Mutating an antibody Fv against a Paracoccus N-acetyltransferase

The target was an N-acetyltransferase from Paracoccus. Its binding site was a largely helical surface, with charged side chains around a small nonpolar patch. All structures and changes in binding described here were predicted by computation, and none was measured.

Target sequence: MPDYHFRPVDRDDLPMLAEWLRDPLVAEWWPVPDHQLTLVTEDLDRAVMRQFIALHGEKPVGYAQCYPAHHWPAPHFHDLPPDTIAIDVFGAPEGRGHGGAWLRALGDLLLRETSLLVIDPSPDNRRAIRAYEKAGFTGDTVRLDSEGQSVRIMTRLR

Starting Fv: VH: QVQLVQSGAEVKKPGASVKVSCKGSGYNIRYAFMHWVRQAPGQRLEWIGEILPIVGLTKYNQKFKGRVTLTVDISASTAYMELSSLRSEDTAVYYCARMPYKLKGPLDIWGQGTLVTVSS VL: DVVMTQSPLSLPVTPGEPASISCRSSQSVVEILGNAALNWYLQKPGQSPQLLIYGISNRFSGVPDRFSGSGSGTDFTLKISRVEAEDVGVYYCMQRQNNTWTFGQGTKVEIK

Structure prediction before any mutation:
């Protein structure tokens, strides 16, 4: 019954995303808000990185980006199927409590095109891990990413 | 009280450049698009371009192809529009205008305008 | 490119009369981020433009309720239910599409 849907990010979304990135609950895990916005802006021209606004009805509630998990070097994904799609997300302040629900909806759409989804939060990001479990992601394996940071590998099968 | 206050009138010769300033107060200029629009005598409003200061993202009307540069000095809360290789048809009032992020689309606050006169 | 066409270009009115200004877009107005990007501005003599209507029909803060906007697709209308002397000036419609702005030619409203 929840009415979640998704549209591509547009340049006009950037000021709203800047506000979301300045939320301390987001900035803790997406550090240096102005730098993160720069990365999001650069990715607008990068076809391999798909960027979405999650909507509940007409209300923006979150940002998601997804890409082929093996497109960039990712030692922490080494044993995942070649068609795996990786996802990174953050929520709007007004969308608190919706993260698990809209990520589940996005996962349903993406699993029409691939057999496996992966998301790699910090093991210390307990709020995100709970939301990802509600969205159907599982796994407790911790690995080092290409920059030496600990990440928890959470996956969702078709 | 959100305000945009522009620099004063300029008289220029053909071939010169002009740089118009637009100082914003009452809001954080970093996080909102700033637009520039001009109006030649007796003519319609004409969009010049936009800048989002936090990421330096710009877009220009193709009509001005390489003659216009938009910048922002964030620490001074001041936007600038520079127009080069001036021609007599560039005689116009130049406005800065803000697009608020919450309304998306309208230009809600306008500067007072800067008359640029290009004459030989 | 999108072309915005206003009619009439000149509109002499008697105070207390209604006024109606139309704006036609060469392409259908596309909603951006859940809002239609069709706006109306008034430029009073000697002043910078001021926002009246955004998103086709939403009055901006402080705009009297005698102003209303309507329309869809390619055809849009600004109405003034009872023109007052302070309403004189040039009215513009404006559209944002593909991250660009285009303006109508303007409609000069003046007291006859």
């Amino acid at each position: 019954m929840p009415d979640y849907h998704f549209r591509p990010v547009d340049r006009d979304d950037l000021p709203m995303l800047a506000e979301w990135l300045r939320d301390p609950l987001v900035a803790e895990w997406w550090p240096v808000p102005d730098h993160q916005l720069t990365l999001v802006t650069e990715d607008l021209d990068r076809a391999v990185m798909r960027q979405f606004i999650a909507l509940h009805g007409e209300k923006p509630v979150g940002y998601a980006q997804c890409y082929p998990a093996h497109h960039w070097p990712a030692p922490h994904f080494h044993d995942l199927p070649p068609d795996t799609i990786a996802i990174d997300v953050f929520g709007a302040p007004e969308g608190r409590g919706h993260g698990g629900a809209w990520l589940r909806a996005l996962g349903d759409l993406l699993l029409r095109e691939t057999s496996l989804l992966v998301i790699d939060p910090s093991p210390d990001n307990r709020r995100a891990i709970r939301a990802y479990e509600k969205a159907g992601f599982t796994g407790d394996t911790v690995r080092l990413d290409s920059e030496g940071q600990s990440v928890r590998i959470m996956t969702r099968l078709r | 009280q959100v305000q945009l206050v522009q620099s004063g009138a300029e008289v220029k010769k053909p071939g010169a450049s002009v740089k118009v300033s637009c100082k914003g107060s009452g809001y954080n200029i970093r996080y909102a698009f700033m637009h520039w629009v001009r109006q030649a005598p007796g003519q319609r409003l004409e969009w010049i371009g936009e800048i989002l200061p936090i990421v330096g993202l710009t877009k220009y009307n193709q009509k001005f192809k390489g003659r216009v540069t938009l910048t922002v000095d964030i620490s001074a809360s001041t936007a600038y529009m520079e127009l080069s290789s001036l021609r007599s048809e560039d005689t116009a009032v130049y406005y800065c205008a803000r697009m608020p992020y919450k309304l998306k689309g309208p230009l809600d606050i306008w500067g007072q305008g800067t008359l640029v006169t290009v004459s030989s | 490119d999108v072309v915005m066409t206003q009619s009439p270009l000149s509109l002499p009115v008697t105070p207390g009369e209604p006024a109606s200004i139309s704006c036609r877009s060469s392409q259908s107005v596309v909603e951006i981020l859940g809002n239609a990007a069709l706006n109306w501005y008034l430029q009073k003599p000697g002043q910078s433009p001021q926002l009246l209507i955004y998103g086709i029909s939403n009055r901006f803060s402080g705009v009297p309720d005698r102003f209303s906007g309507s329309g869809s697709g390619t055809d849009f209308t600004l109405k003034i239910s009872r023109v007052e002397a302070e309403d004189v000036g040039v009215y513009y419609c404006m559209q944002r599409q593909n991250n660009t702005w285009t303006f109508g030619q303007g409609t000069k409203v003046e007291i006859k």

Residues are numbered sequentially along each chain, not by an antibody scheme. Antibody residues are marked VH or VL, and unmarked residues belong to the target.

In the starting model, VH Phe33 and VH Leu52 covered Pro15, while VH Ile54, VH Val55 and VH Leu57 lay along Leu37 and Thr41. Salt bridges joined VH Arg30 to Asp34, VH Glu50 to Arg11, VH Lys104 to Asp13 and VL Arg96 to Asp12. Each mutant was made from, and compared with, the best design so far, called the template.

1. VH tyrosine 101 to histidine, together with VL asparagine 35 to arginine, gave a better predicted binder. The tyrosine had rested against Pro15 and hydrogen-bonded to Glu19, whereas the smaller histidine only grazed Pro15, Met16 and Glu19. VL position 35 made no lasting contact in either form. Elsewhere, VH Lys104 moved its salt bridge from Asp13 to Asp12 and left the like-charged Arg7, and VL Leu33 reached Pro60. Reduced repulsion may have helped, but neither mutation could be credited alone. Both entered the template.

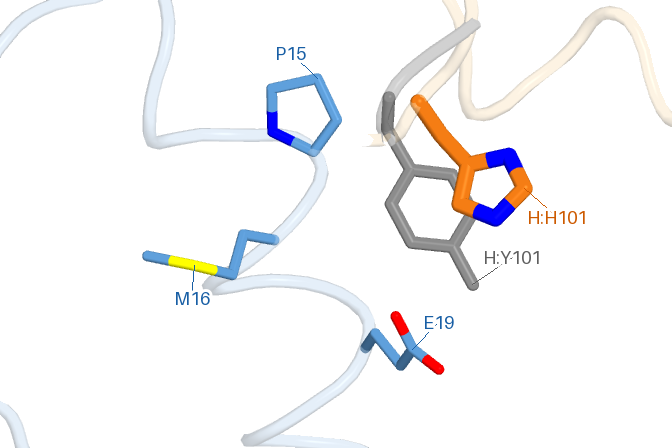
VH tyrosine 101 to histidine beside Pro15, Met16 and Glu19, with the old side chain gray, the new one orange and target residues blue. Throughout, dashed lines are the polar contacts of just the one model drawn; the text goes by what most predictions agree on, which may be fewer bonds.

2. VL asparagine 99 to glycine made predicted affinity much lower. This CDR-L3 asparagine had hydrogen-bonded to Asp10, and without it the Fv could not be placed reliably on the target. Glycine removes the amide and makes the backbone more flexible, and either effect could have been responsible. The template kept asparagine.

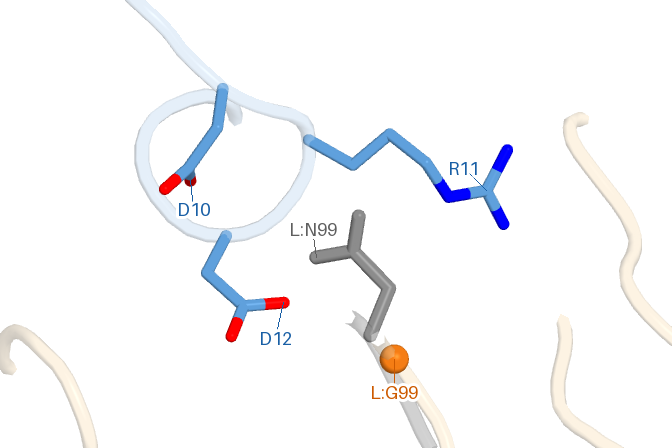
VL asparagine 99 to glycine, with Asp10, Arg11 and Asp12.

3. With VH alanine 32 to glutamate, predicted affinity was much higher. The alanine, in CDR-H1, had no stable contact, and the glutamate merely brushed Pro15. The new interactions appeared in CDR-H3: VH His101 settled against Met16 and hydrogen-bonded to Glu19, and VH Lys102 formed a salt bridge with Glu19. Meanwhile, VH Lys104 lost bridges to Asp10 and Asp12, and VL Leu33 left Pro60. The glutamate therefore probably acted indirectly, by repositioning the neighbouring loop. This mutant became the template.

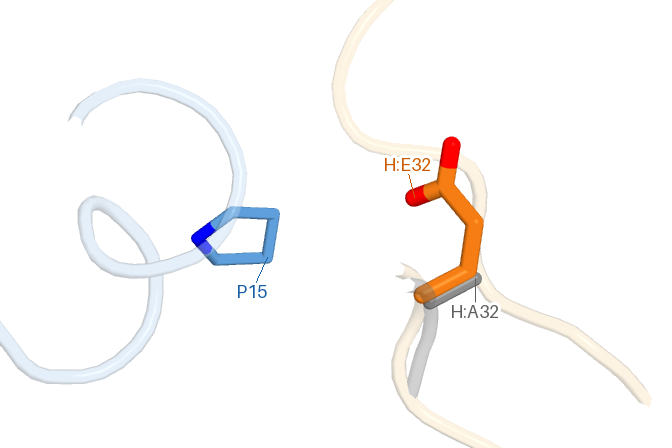
VH alanine 32 to glutamate, near Pro15.

4. Combining VH histidine 101 to aspartate with VL leucine 33 to proline produced a far poorer predicted binder. The aspartate still touched Pro15, but it lost Met16 and replaced the hydrogen bond to Glu19 with a close approach of negative charges. The proline met Glu58, where the leucine had skimmed Arg7, Asp12 and Asp13. VL Arg35 gained a bridge to Asp12, while VL Asn99 lost Asp10 and Arg11. Repulsion from Glu19 was a plausible cause, although the proline may have contributed. Neither mutation was kept.

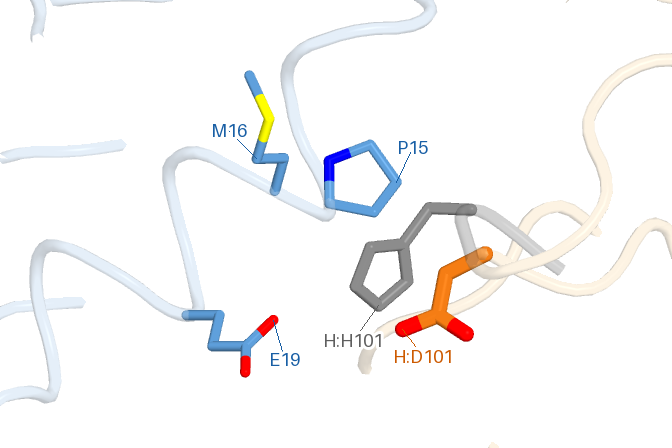
VH histidine 101 to aspartate, with Pro15, Met16 and Glu19.

5. VL alanine 36 to proline plus VL tryptophan 101 to threonine left predicted affinity about the same. Neither position engaged the target steadily, before or after. Arg11 lost its bridge to VH Glu50 and its packing with VH Lys59, and the contacts did not explain why this cost so little. The template was unchanged.

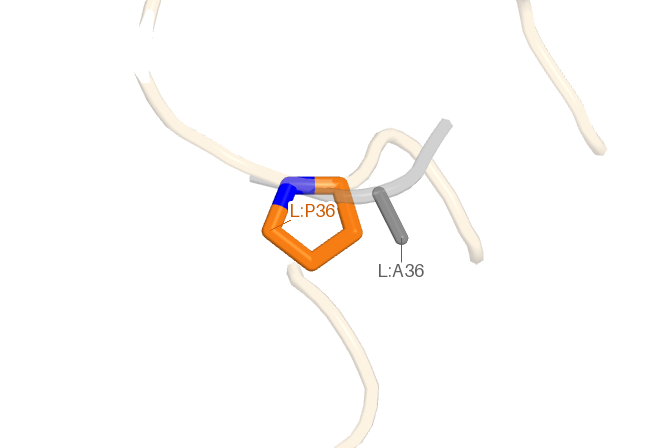
VL alanine 36 to proline, with no target residue near enough to draw.

6. Predicted affinity was lower after VH lysine 59 to glutamine and VL asparagine 99 to tryptophan. The glutamine stayed against Arg11 without the lysine's like charge. The tryptophan spread over Asp10, Arg11 and Asp12 but lacked the asparagine's hydrogen bonds to the aspartates. Bulk was probably a weak substitute for those polar bonds, though the two mutations were not separated. Both were discarded.

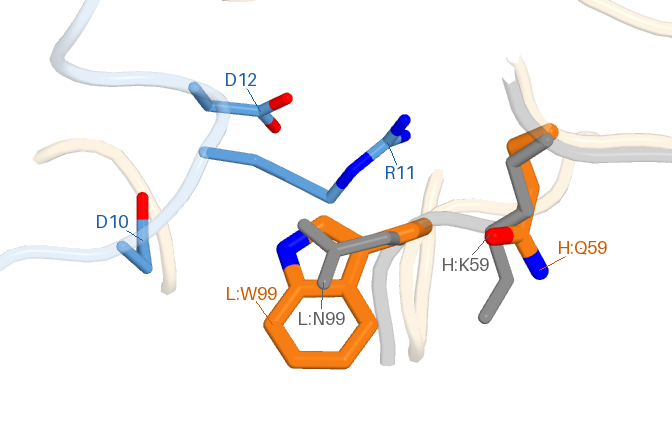
VL asparagine 99 to tryptophan and VH lysine 59 to glutamine, around Asp10, Arg11 and Asp12.

7. VH lysine 59 to tyrosine yielded a poorer predicted binder. It removed a positive charge beside Arg11, but the ring hardly met the arginine against which the lysine had packed. The backbone hydrogen bond between VH Thr58 and Arg11 disappeared, as did contacts of VL Asn99 with Asp10 and Arg11. A flexible chain seemed to fit here better than a rigid ring, so lysine stayed.

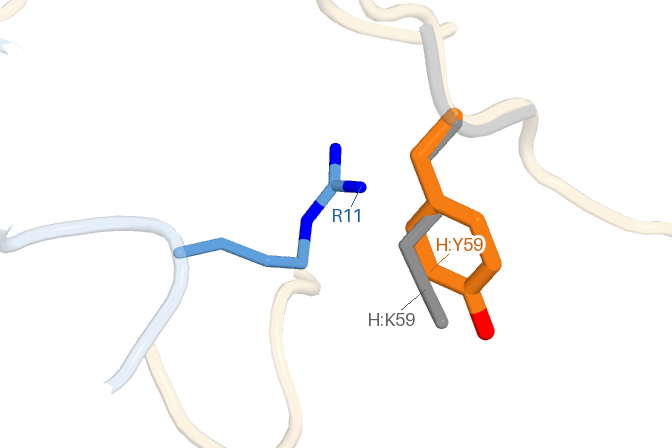
VH lysine 59 to tyrosine, next to Arg11.

8. The mutant carrying VH leucine 52 to tryptophan and VH lysine 102 to glutamine was a much poorer predicted binder. The leucine had fitted against Leu14 and Pro15, and the lysine had paired with Glu19. No dependable binding geometry remained. Crowding by the large indole, loss of the salt bridge, or both could have been the cause. The template stood.

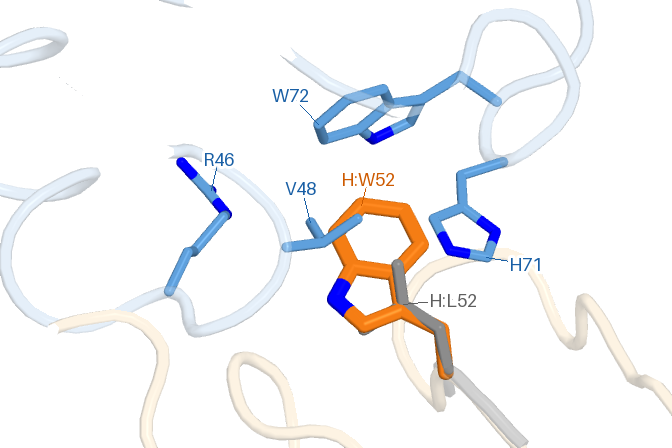
VH leucine 52 to tryptophan, with the old binder overlaid on the new pose and Arg46, Val48, His71 and Trp72 drawn.

9. On its own, VL alanine 36 to proline made no appreciable difference to predicted affinity. Neither residue held a contact with the target, and CDR-L1 apparently tolerated the stiffer backbone, consistent with mutant 5. The proline was not carried forward.

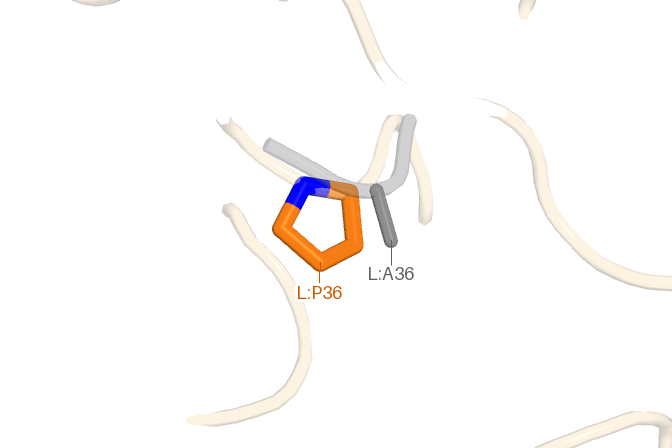
VL alanine 36 to proline, too far from the target for any of its residues to be shown.

10. VH glutamate 50 to aspartate with VH lysine 102 to arginine gave a comparable predicted binder. Both mutations conserved charge, and their respective bridges to Arg11 and Glu19 survived. VL Leu33 gained packing against Arg7. Arg11 lost its backbone hydrogen bond with VH Thr58, but was also no longer close to the charge of VH Lys59. The pair was not adopted.

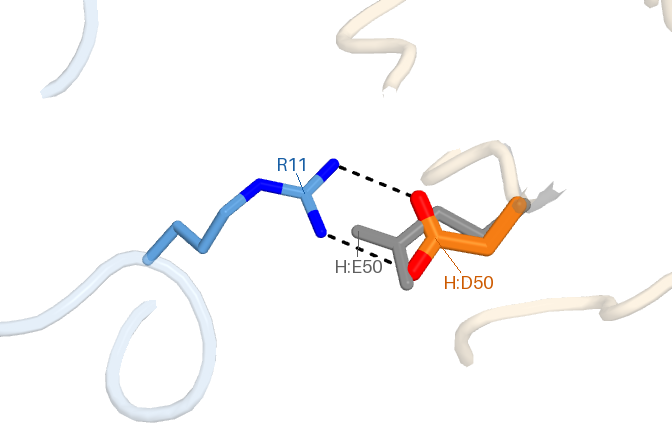
VH glutamate 50 to aspartate, facing Arg11.

11. After VH lysine 104 to alanine, predicted affinity was essentially unchanged. This lysine had lost its salt bridges in mutant 3, and the alanine made no stable contact either, so there was presumably little to lose. A residue's role can thus depend on the template it sits in. The lysine remained.

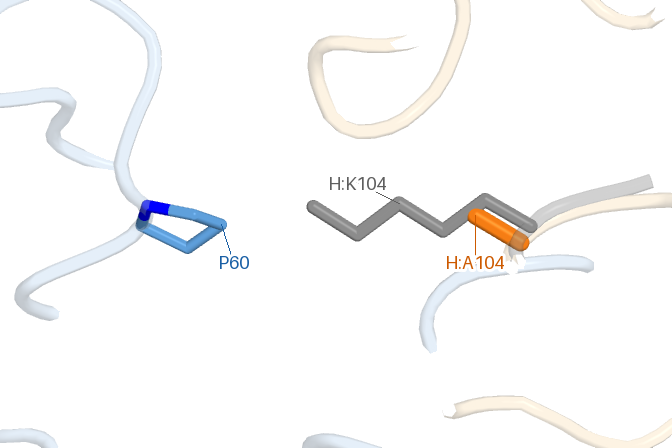
VH lysine 104 to alanine, with Pro60.

12. VH isoleucine 54 to histidine sharply lowered predicted affinity. The isoleucine, in CDR-H2, had nestled against Asp34 and Leu37, and the mutant had no well-defined placement. A flat, polar ring probably could not replace a branched hydrocarbon against Leu37. Isoleucine was retained.

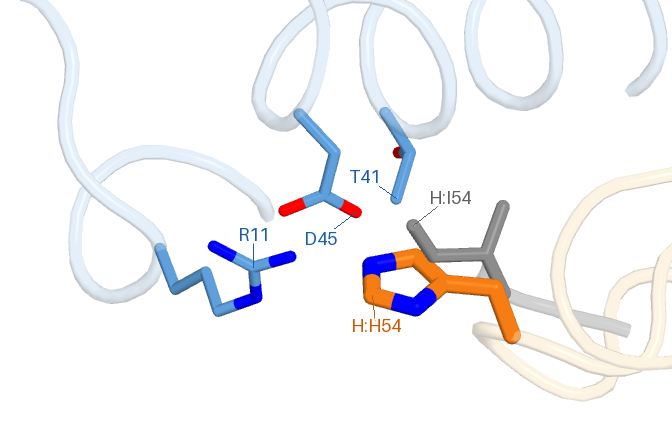
VH isoleucine 54 to histidine, with the old binder overlaid on the new pose and Arg11, Thr41 and Asp45 drawn.

13. VH glutamate 50 to aspartate, this time alone, made a better predicted binder. The glutamate had bridged to Arg11 while lying near the like-charged Asp12, and the shorter aspartate kept the bridge without that approach. As in mutant 10, Arg11 lost both its backbone hydrogen bond with VH Thr58 and its closeness to the charge of VH Lys59. Less repulsion probably explained the gain, and the comparison suggested that VH Arg102 had offset it earlier. The aspartate joined the template.

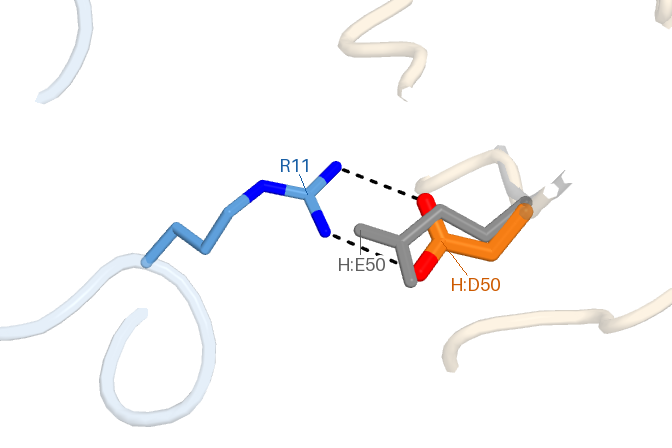
VH glutamate 50 to aspartate, shown with Arg11.

14. For VH leucine 52 to tryptophan with VH threonine 58 to alanine, predicted affinity was far lower. The leucine had covered Leu14 and Pro15, whereas the threonine now only brushed Arg11. The mutant complex could not be modelled with confidence. Since mutant 8 shared both the tryptophan and the result, excess bulk at VH position 52 was the likeliest cause, although it was never tested alone. Both mutations were dropped.

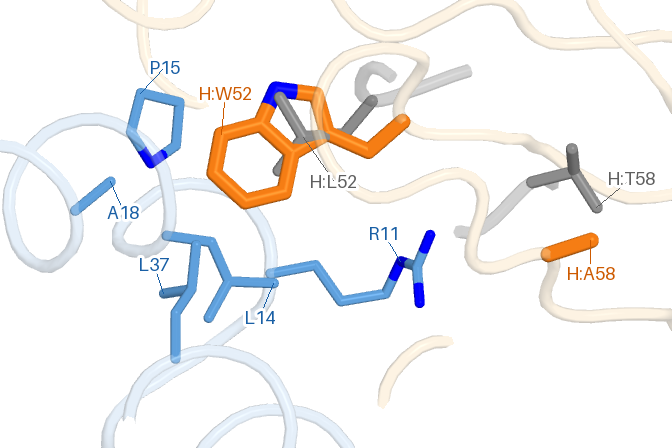
VH leucine 52 to tryptophan and VH threonine 58 to alanine, with Arg11, Leu14, Pro15, Ala18 and Leu37.

The best design was mutant 13, a far better predicted binder than the starting Fv, with a confidently modelled interface. It carried VH alanine 32 to glutamate, VH glutamate 50 to aspartate, VH tyrosine 101 to histidine and VL asparagine 35 to arginine.

Final Fv: VH: QVQLVQSGAEVKKPGASVKVSCKGSGYNIRYEFMHWVRQAPGQRLEWIGDILPIVGLTKYNQKFKGRVTLTVDISASTAYMELSSLRSEDTAVYYCARMPHKLKGPLDIWGQGTLVTVSS VL: DVVMTQSPLSLPVTPGEPASISCRSSQSVVEILGRAALNWYLQKPGQSPQLLIYGISNRFSGVPDRFSGSGSGTDFTLKISRVEAEDVGVYYCMQRQNNTWTFGQGTKVEIK

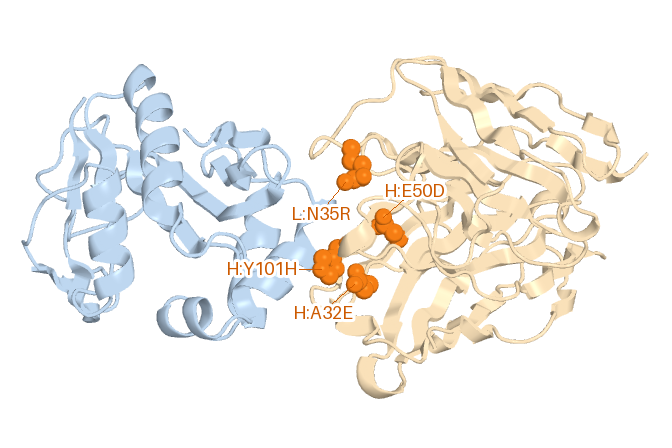
The whole final complex, with the target pale blue, the binder pale orange and the side chains that differ from the start as orange spheres.

Over Leu14, Pro15 and Leu37, the predictions favored aliphatic side chains of moderate size, namely VH Leu52 and VH Ile54. Around Asp10, Arg11 and Asp12, they favored a short acid at VH 50, a flexible chain such as lysine at VH 59 and a small hydrogen-bonding amide at VL 99. Glu19 was best served by VH His101 and VH Lys102, apparently supported by VH Glu32. The salt bridges of VH Arg30 and VL Arg96 and the packing of VH Tyr31, VH Phe33, VH Val55 and VH Leu57 were present in both the first and final models, but were never tested.

The predictions argued against histidine at VH 54, tyrosine at VH 59 and glycine at VL 99. Less certainly, because the evidence came from paired mutations, they also disfavored tryptophan at VH 52 or VL 99 and an acid facing Glu19 at VH 101.